User: The target is the cell fate regulator YlbF (YheA/YmcA/DUF963 family) from Lactococcus, possibly just one domain of it: MAKLHLHFADENIIALDDLADDLSHRFLDLAVVKAYTAKKLAFDSDDALQGKLRTLTENQAYIAHRPEIRSLQKELMMTDEIFQLKLAENDVQGALSELVIKIAGVISADISVDEHLPLKKGGHHGKKHTCGG
The starting binder is a 68-residue minibinder: SEEEEAEEEARARRFVRRFIRRFRIRPKNPGNPSSLFLIFLEFVSRFLFKSAMRMKGFIEPDEIFGLN

Folding the sequences together gives this model.
Amino acid sequence: MAKLHLHFADENIIALDDLADDLSHRFLDLAVVKAYTAKKLAFDSDDALQGKLRTLTENQAYIAHRPEIRSLQKELMMTDEIFQLKLAENDVQGALSELVIKIAGVISADISVDEHLPLKKGGHHGKKHTCGG
Amino acid sequence: SEEEEAEEEARARRFVRRFIRRFRIRPKNPGNPSSLFLIFLEFVSRFLFKSAMRMKGFIEPDEIFGLN
Repeated sequence: MAKLHLHFADENIIALDDLADDLSHRFLDLAVVKAYTAKKLAFDSDDALQGKLRTLTENQAYIAHRPEIRSLQKELMMTDEIFQLKLAENDVQGALSELVIKIAGVISADISVDEHLPLKKGGHHGKKHTCGG
Repeated sequence: SEEEEAEEEARARRFVRRFIRRFRIRPKNPGNPSSLFLIFLEFVSRFLFKSAMRMKGFIEPDEIFGLN
């Protein structure tokens, strides 16, 4: 019966999900991810900034005819808090890319991953010990 | 709220799709992908989704500034 085949798939999916969850927990412990999370929290809690972003979003269709909305967009594009959050996000995306490439390389030569993002060279495993030998 | 959670999930799923497309993750034999490739893709998708949910999503500059 087909139900026996589904049992094997369910067991494999549960184990795979547990491994993905464990990796995700450890990924969030990385310094680059903690830095992003702290900036994201500050960004989400900045009521003045969020008010301006909401105004821009609500009036986005009218930008061509509303100079005040164009000025708001320019102001937000020059906002250091947004810029620093975007830089932190790029760092996290670099770390994700590096990790996915390493996993693909361990699993199979049948997997192709194209590197089109600038990648940071520093692989950071939190290993603090040096066993020189 | 339920609507905020649904929007966070939708944003996380968009991130996963964009990441997989941007990195052009593909099998060597596209007409008959191996079981290992399918397992890898499932694992990465789940890892990316869980991470995006834990990080409360990413800023998408094109969405915020109306750039496409």
Where does it sit, and what is the target offering there?

Expert: Both the complexes and the verdicts on binding here come from computer models, not from experiments. In the model, binder helices 1 and 2 lie along target helices lined with greasy residues: Leu16, Leu19, Leu23, Leu96, Val100, Ile103 and Ile107. Acidic Asp17 and Asp21 sit beside that strip. At one end is a loop, Ser108 to Asp114. At the other, Tyr36, Lys40, Phe43, Leu85, Glu89 and Gln93 of the target face the binder's second loop and third helix. Each design below is compared with the running best, which changes only when a design is predicted to beat it.

User: Predict the consequence of R22N + E42M for target engagement.

Expert: Binder Arg22, in helix 1, hydrogen-bonds to target Gln93, and Glu42, in helix 2, packs on target Leu16. Probably no real change in engagement, so the start remains the running best. Asn22 has no steady contact, while Met42 still packs on Leu16. The Arg22 bond may simply contribute little.

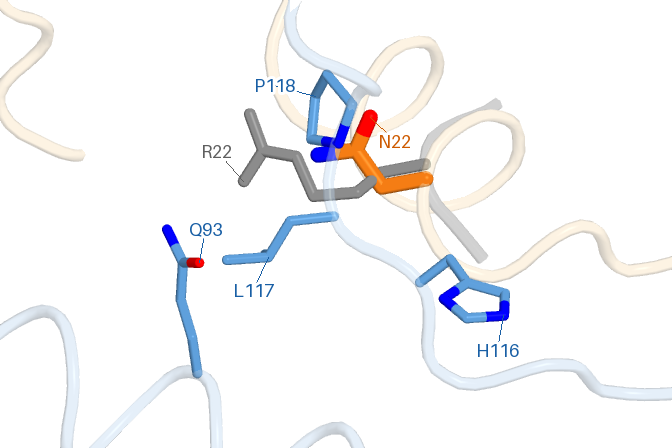
R22N in close-up, with the old side chain gray, the new one orange and target residues, including Gln93 and His116, blue. Each close-up shows one of several predicted models, with close polar atoms joined by dashes; the text counts only contacts that most of the models share.

User: I'm worried R54L + P61L might wreck binding. Should I be?

Expert: Binder Arg54, late in helix 2, forms a salt bridge with target Asp21, hydrogen-bonds to Ser24 and His25, and packs on His25 and Leu28. Pro61, in helix 3, packs on target Lys86. No, the pair should enhance binding, and it becomes the running best. Leu54 packs on Ser24, His25 and Leu28. Leu61 reaches Leu85 as well as Lys86, and its backbone hydrogen-bonds to Glu89. Added greasy contact is a likely reason, but the two changes aren't separated.

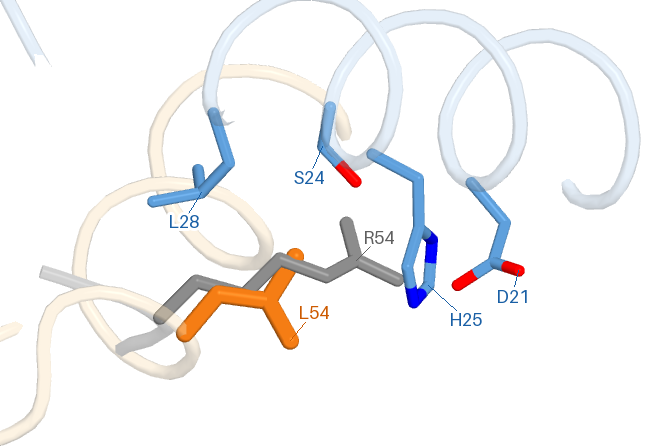
R54L in close-up, beside target Asp21, Ser24, His25 and Leu28.

User: Predict the outcome of F47Y + K50E on complex formation with the target.

Expert: Both are in binder helix 2. Phe47 packs on target Leu23, Ser24, Phe27 and Leu96; Lys50 forms salt bridges with Asp17 and Asp21. Complex formation is predicted to be disfavoured, and the running best stands. Tyr47 keeps most of its packing but loses Phe27. Glu50 now sits near Asp21, and two negative charges repel, which probably hurts.

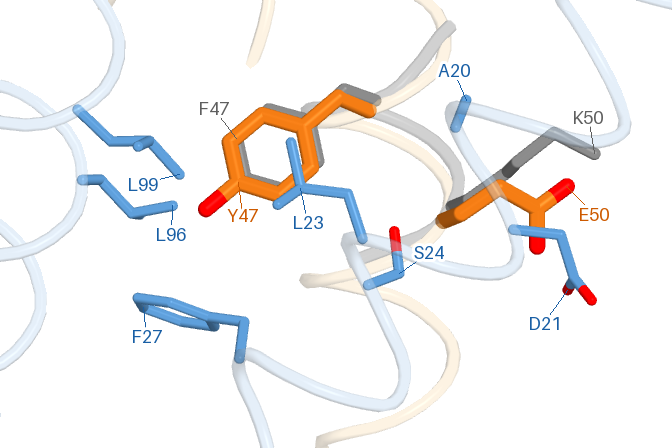
F47Y and K50E in close-up, with target Ala20, Asp21, Leu23 and Phe27 among the residues drawn.

User: Does S51V + N68Q undermine what the running best already does well against the target?

Expert: Binder Ser51, in helix 2, only grazes target Ser24, Phe27 and Leu28, and Asn68, at the chain's end, has no steady contact. No, the design is predicted to keep pace, neither gaining nor losing, so the running best is unchanged. Val51 packs on Ser24 and Phe27, and Gln68 still touches nothing steadily. Position 51 seems to lie at the edge of the interface, where a small greasy side chain is tolerated.

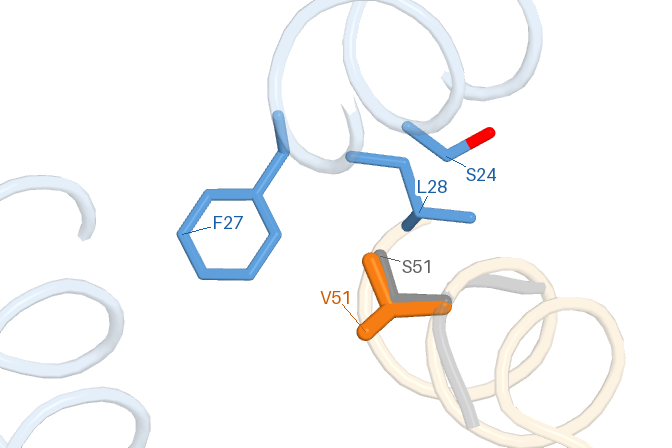
S51V in close-up, near target Ser24, Phe27 and Leu28.

User: Estimate whether G31V + L48F improves, impairs, or maintains binding.

Expert: Binder Gly31, in the first loop, has no steady contact, and Leu48, in helix 2, packs on target Leu96. Likely impairs, and by a large margin; the running best stays. Yet Phe48 packs on Val100 as well as Leu96, and Val31 still touches nothing steadily. The contacts at these two positions don't explain the drop.

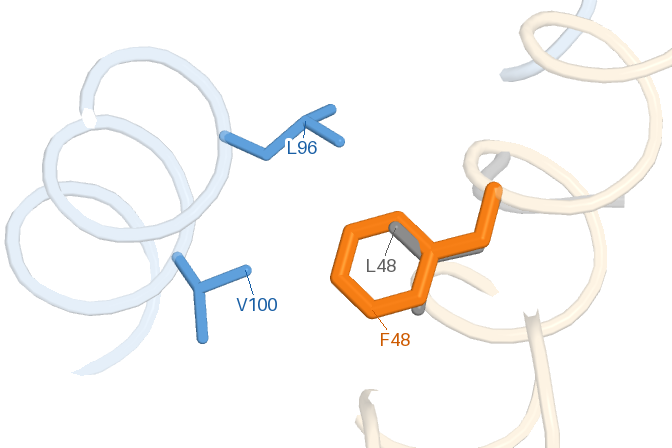
L48F in close-up, against target Leu96 and Val100.

User: With respect to the target, is the R24M + I59L variant predicted to be an improvement on the running best?

Expert: Binder Arg24, in the first loop, packs on target Asp114. Ile59, in the second loop, packs on Lys40 and Phe43, and its backbone hydrogen-bonds to Tyr36. Yes, an improvement, and this design becomes the running best. Met24 still packs on Asp114. Leu59 shifts to Glu89 and Gln93, with its backbone bonded to Glu89, and binder Glu60 gains a salt bridge with target Lys40. That new charge pair may help, though neither change can be credited alone.

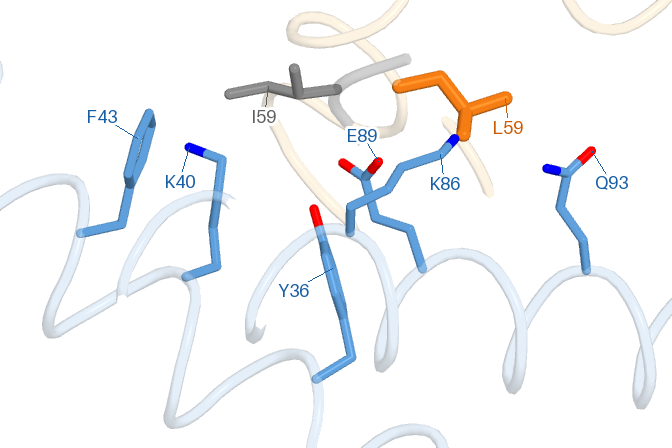
I59L in close-up, with target Tyr36, Lys40, Phe43, Glu89 and Gln93 among the residues drawn.

User: Predict the consequence of L36I + F43M for target engagement.

Expert: Both lie in binder helix 2. Leu36 packs on target Ile107, and Phe43 packs on Leu16, Leu19, Ala20 and Leu23. Probably much weaker engagement, so the running best holds. Ile36 makes only glancing contact, and Met43 reaches Ile103 but loses Ala20 and Leu23. Losing an aromatic ring from a greasy patch is a plausible cause.

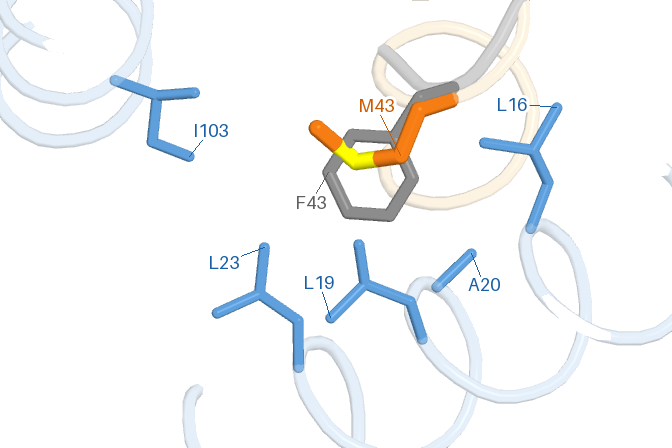
F43M in close-up, among target Leu16, Leu19, Ala20, Leu23 and Ile103.

User: I'm worried L59T + I64N might wreck binding. Should I be?

Expert: Binder Leu59 packs on target Glu89 and Gln93 and bonds to Glu89 through its backbone; Ile64, in helix 3, packs on Leu53. Yes, binding is predicted to worsen, and the running best is kept. Thr59 packs on Lys40, Phe43 and Leu85 and hydrogen-bonds to Glu89. Asn64 bonds to Thr57 instead of packing on Leu53. Putting polar groups where greasy ones were may be the cost, from either change or both.

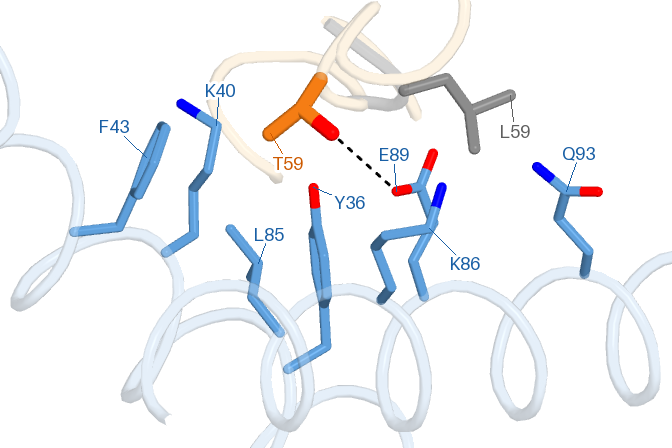
L59T in close-up, with target Lys40, Phe43, Leu85 and Glu89 among the residues drawn.

User: Predict the outcome of L54I + M55N on complex formation with the target.

Expert: Binder Leu54 packs on target Ser24, His25 and Leu28. Met55, just after helix 2, packs on Phe27, Leu28, Val33, Tyr36 and Val92. Complex formation is predicted to be disfavoured; the running best remains. Ile54 keeps His25 and Leu28. Asn55 keeps only Leu28 and adds a hydrogen bond to Thr37. Asn is shorter and polar, so it probably fills this greasy pocket poorly.

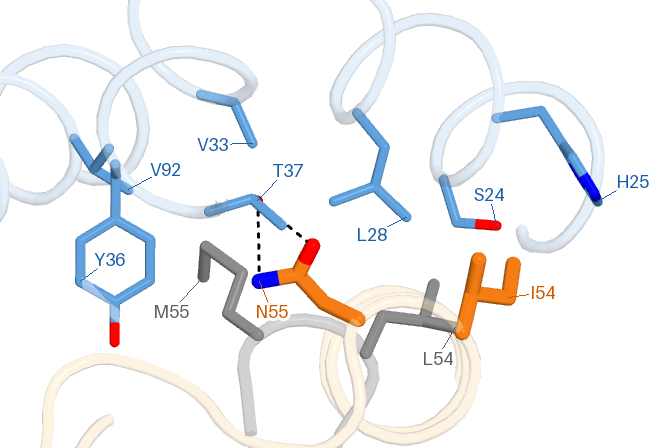
L54I and M55N in close-up, with target Leu28, Val33, Tyr36 and Val92 among the residues drawn.

User: Does R22G + F43W undermine what the running best already does well against the target?

Expert: In the running best, binder Arg22 only brushes target Gln93, while Phe43 packs on Leu16, Leu19, Ala20 and Leu23. Yes, it is predicted to undermine it badly, and the running best stands. Gly22 comes near His116 without settling. Trp43 loses Leu19, gains Ile103 and hydrogen-bonds to the backbone of Leu16. Trp is bulkier than Phe, so it may not fit the space.

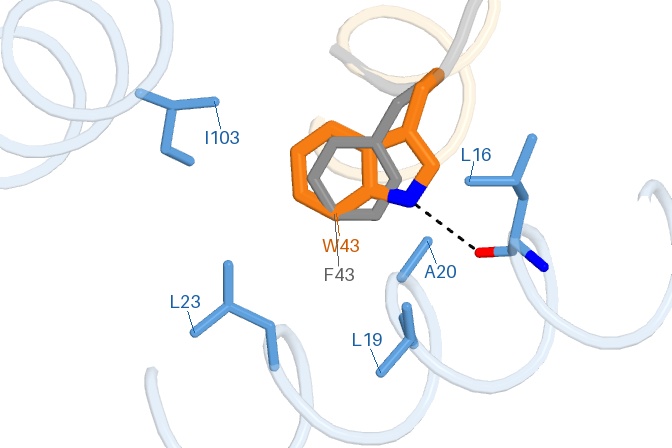
F43W in close-up, among target Leu16, Leu19, Ala20, Leu23 and Ile103.

User: Estimate whether F40V + V44G improves, impairs, or maintains binding.

Expert: Binder Phe40, in helix 2, packs on target Ile103, Ala104, Ile107 and Ile111; Val44, one turn on, packs on Val100. Likely impairs, strongly, so nothing is carried forward. Val40 keeps only Ile107 and Ile111, and Gly44 touches nothing steadily. Both changes remove greasy bulk, which probably leaves this strip poorly covered.

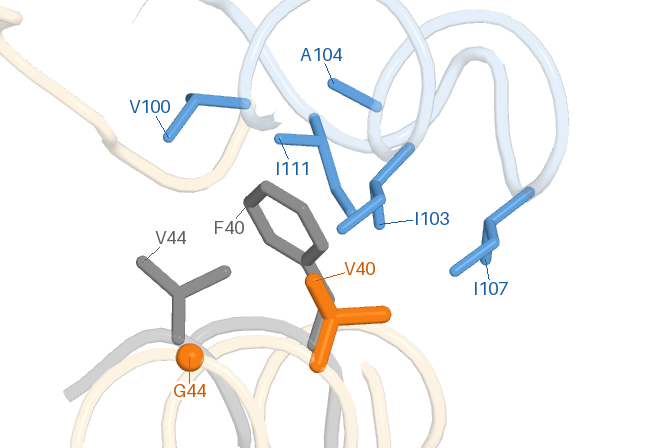
F40V and V44G in close-up, along target Val100, Ile103, Ala104, Ile107 and Ile111.

User: With respect to the target, is the F40Y + K50Q variant predicted to be an improvement on the running best?

Expert: Binder Phe40 packs on the same four target residues, and Lys50 holds its salt bridges with Asp17 and Asp21. No, a large step backward, and the running best is retained. Tyr40 keeps all four contacts and adds a hydrogen bond to the backbone of Val100. Gln50 packs on Asp21 and Ser24, but it is uncharged and can't form a salt bridge. That loss is a likely factor, though the extra hydroxyl at 40 may also hurt.

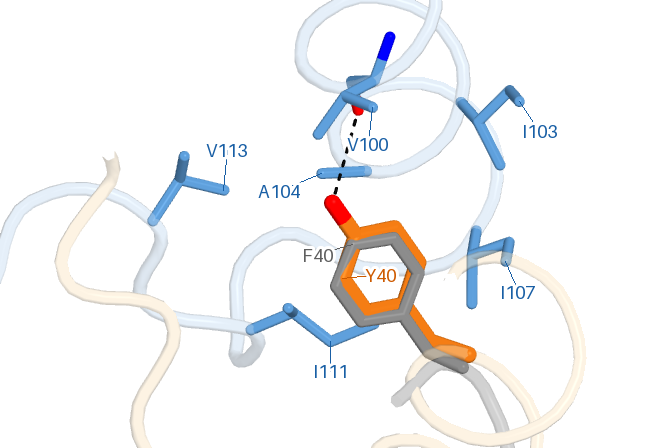
F40Y in close-up, with target Val100, Ile103, Ala104, Ile107 and Ile111 among the residues drawn.

User: Predict the consequence of F23L + S51A for target engagement.

Expert: Binder Phe23, at the end of helix 1, packs on target Ser97 and shares a backbone-to-backbone hydrogen bond with Asp114. Ser51 still only grazes its neighbors. Probably weaker engagement, so the running best stays. Leu23 keeps the backbone bond and packs on Val100, Val113 and Leu117 rather than Ser97; Ala51 grazes the same residues as before. The new contacts look no poorer, so they don't account for the result.

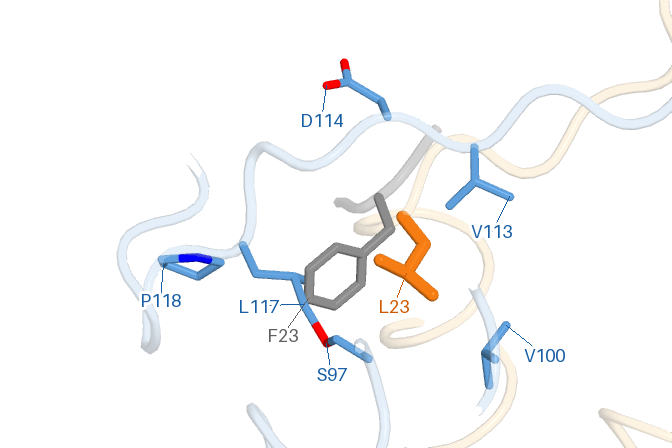
F23L in close-up, with target Ser97, Val100, Val113, Asp114 and Leu117 among the residues drawn.

User: I'm worried F43L + F47L might wreck binding. Should I be?

Expert: Binder Phe43 packs on target Leu16, Leu19, Ala20 and Leu23, and Phe47 on Leu23, Ser24, Phe27, Leu96 and Leu99. Yes, binding is predicted to worsen greatly, and the running best is untouched. Leu43 loses Leu23, and Leu47 loses Phe27 and Leu96. Leu is greasy but smaller than Phe, so the two together probably leave the surface underfilled.

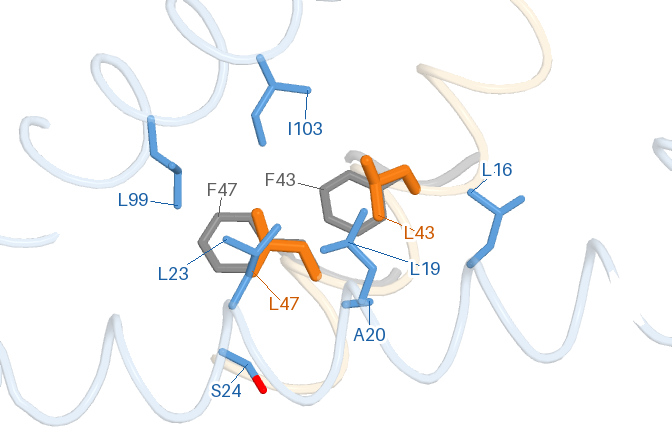
F43L and F47L in close-up, with target Leu16, Leu19, Leu23 and Leu99 among the residues drawn.

User: Predict the outcome of L54R + L59G on complex formation with the target.

Expert: Binder Leu54 packs on target Ser24, His25 and Leu28; Leu59 packs on Glu89 and Gln93, with a backbone bond to Glu89. Predicted to leave complex formation unaffected, so the running best doesn't change. Arg54 forms a salt bridge with Asp21, hydrogen-bonds to Ser24 and packs on Leu28. Gly59 keeps the backbone bond. The charge pair with Asp21 may make up for the lost greasy contact.

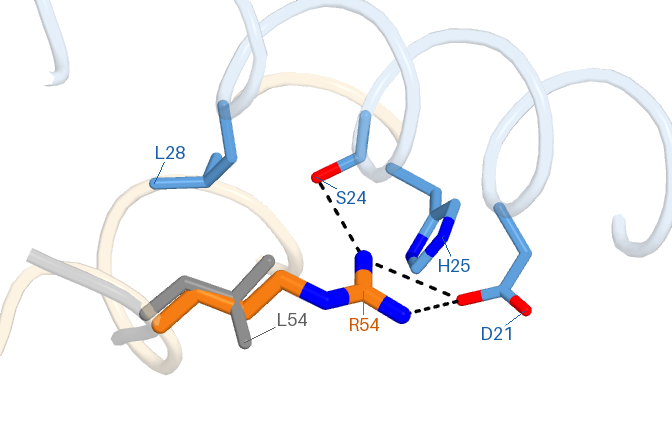
L54R, from the design that also carries L59G, in close-up beside target Asp21, Ser24, His25 and Leu28.

User: Does V44M + F47N undermine what the running best already does well against the target?

Expert: Binder Val44 packs on target Val100, and Phe47 covers Leu23, Ser24, Phe27, Leu96 and Leu99. Yes, it is predicted to undermine it severely, and the running best holds. Met44 gains Ile103, but Asn47 packs only on Leu23 and hydrogen-bonds to the backbone of Ser24. A small polar side chain in place of a ring is the likelier culprit, though the changes came together.

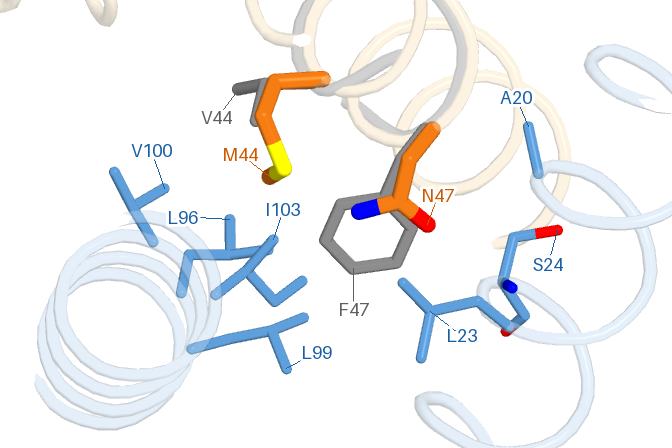
V44M and F47N in close-up, with target Leu23, Ser24, Leu96, Leu99 and Val100 among the residues drawn.

User: Estimate whether K56L + E60A improves, impairs, or maintains binding.

Expert: Binder Lys56, in the second loop, bonds to target Lys40 through its backbone. Glu60, starting helix 3, forms a salt bridge with Lys40 but also sits near acidic Asp44. Likely impairs, by a wide margin; the running best stays. Leu56 keeps the backbone bond and packs on Thr37, Lys40 and Leu41. Ala60 only skims Glu89. Losing the charge pair with Lys40 may matter, but the changes aren't separated.

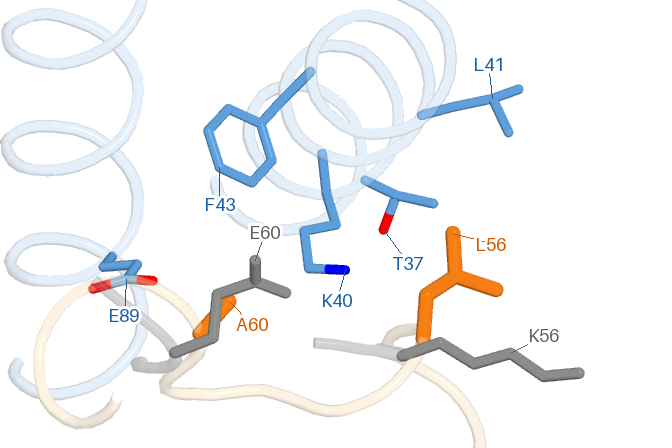
K56L and E60A in close-up, with target Thr37, Lys40, Leu41 and Glu89 among the residues drawn.

User: With respect to the target, is the K56R + F58G variant predicted to be an improvement on the running best?

Expert: Binder Lys56 makes that backbone bond to target Lys40, and Phe58, in the same loop, packs on Tyr36, Glu89, Val92 and Gln93. No, a step backward, so the running best is kept. Arg56 only brushes Lys40, and Gly58 makes no steady contact. Gly has no side chain to replace the ring, which probably accounts for much of the loss.

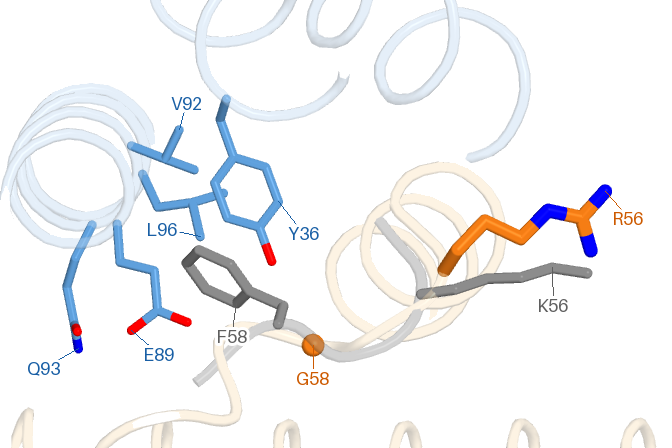
K56R and F58G in close-up, with target Tyr36, Glu89, Val92 and Gln93 among the residues drawn.

User: Predict the consequence of L54R + L59Q for target engagement.

Expert: Binder Leu54 packs on target Ser24, His25 and Leu28, and Leu59 on Glu89 and Gln93. Probably no change in engagement, and the running best stays as it is. Arg54 forms a salt bridge with Asp21 and hydrogen-bonds to Ser24 and His25. Gln59 keeps the backbone bond to Glu89 and adds a hydrogen bond to Gln93. New polar contacts may offset the lost greasy ones.

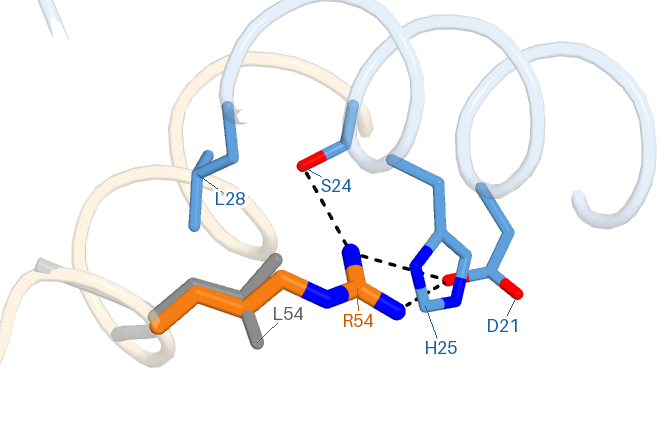
L54R, from the design that also carries L59Q, in close-up beside target Asp21, Ser24, His25 and Leu28.

User: So which design comes out on top?

Expert: The start plus R54L + P61L and then R24M + I59L, predicted to bind better than the start: SEEEEAEEEARARRFVRRFIRRFMIRPKNPGNPSSLFLIFLEFVSRFLFKSAMLMKGFLELDEIFGLN

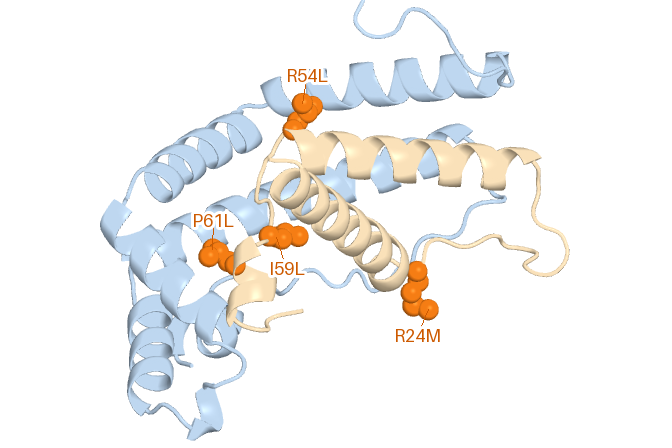
The whole final complex, with the target pale blue, the binder pale orange and the side chains that differ from the start shown as orange spheres.

User: What does this target want from a binder?

Expert: The predictions favor a binder whose second helix lays large aromatic side chains along the target's greasy strip. Phe40, Phe43 and Phe47 carry that role. Every replacement tried there, whether smaller, bulkier or more polar, sits in a design predicted to be worse, usually much worse. Each came with a partner change, so the blame is shared, but the pattern repeats.

Beside the strip, position 50 favors a positive charge facing target Asp17 and Asp21; both the acidic and the neutral replacement appear in losing designs. Around the second loop, the predictions favor Met55 and Phe58 in the pocket near target Tyr36 and Val92, and an acid at 60 to pair with Lys40. Leu61 arrived with an improvement and adds greasy contact, though its own share is unknown.

Some positions look forgiving. Position 54 accepts Leu or Arg, and 59 accepts Leu, Gly or Gln, at least in the combinations tried. Position 22 tolerates Asn, and 51 tolerates Val.

What to avoid: small or polar side chains on the greasy strip, an acid beside Asp17 and Asp21, and Gly where a side chain fills a pocket. Extra contacts alone are no guarantee either: L48F gained one in a design predicted to be far worse.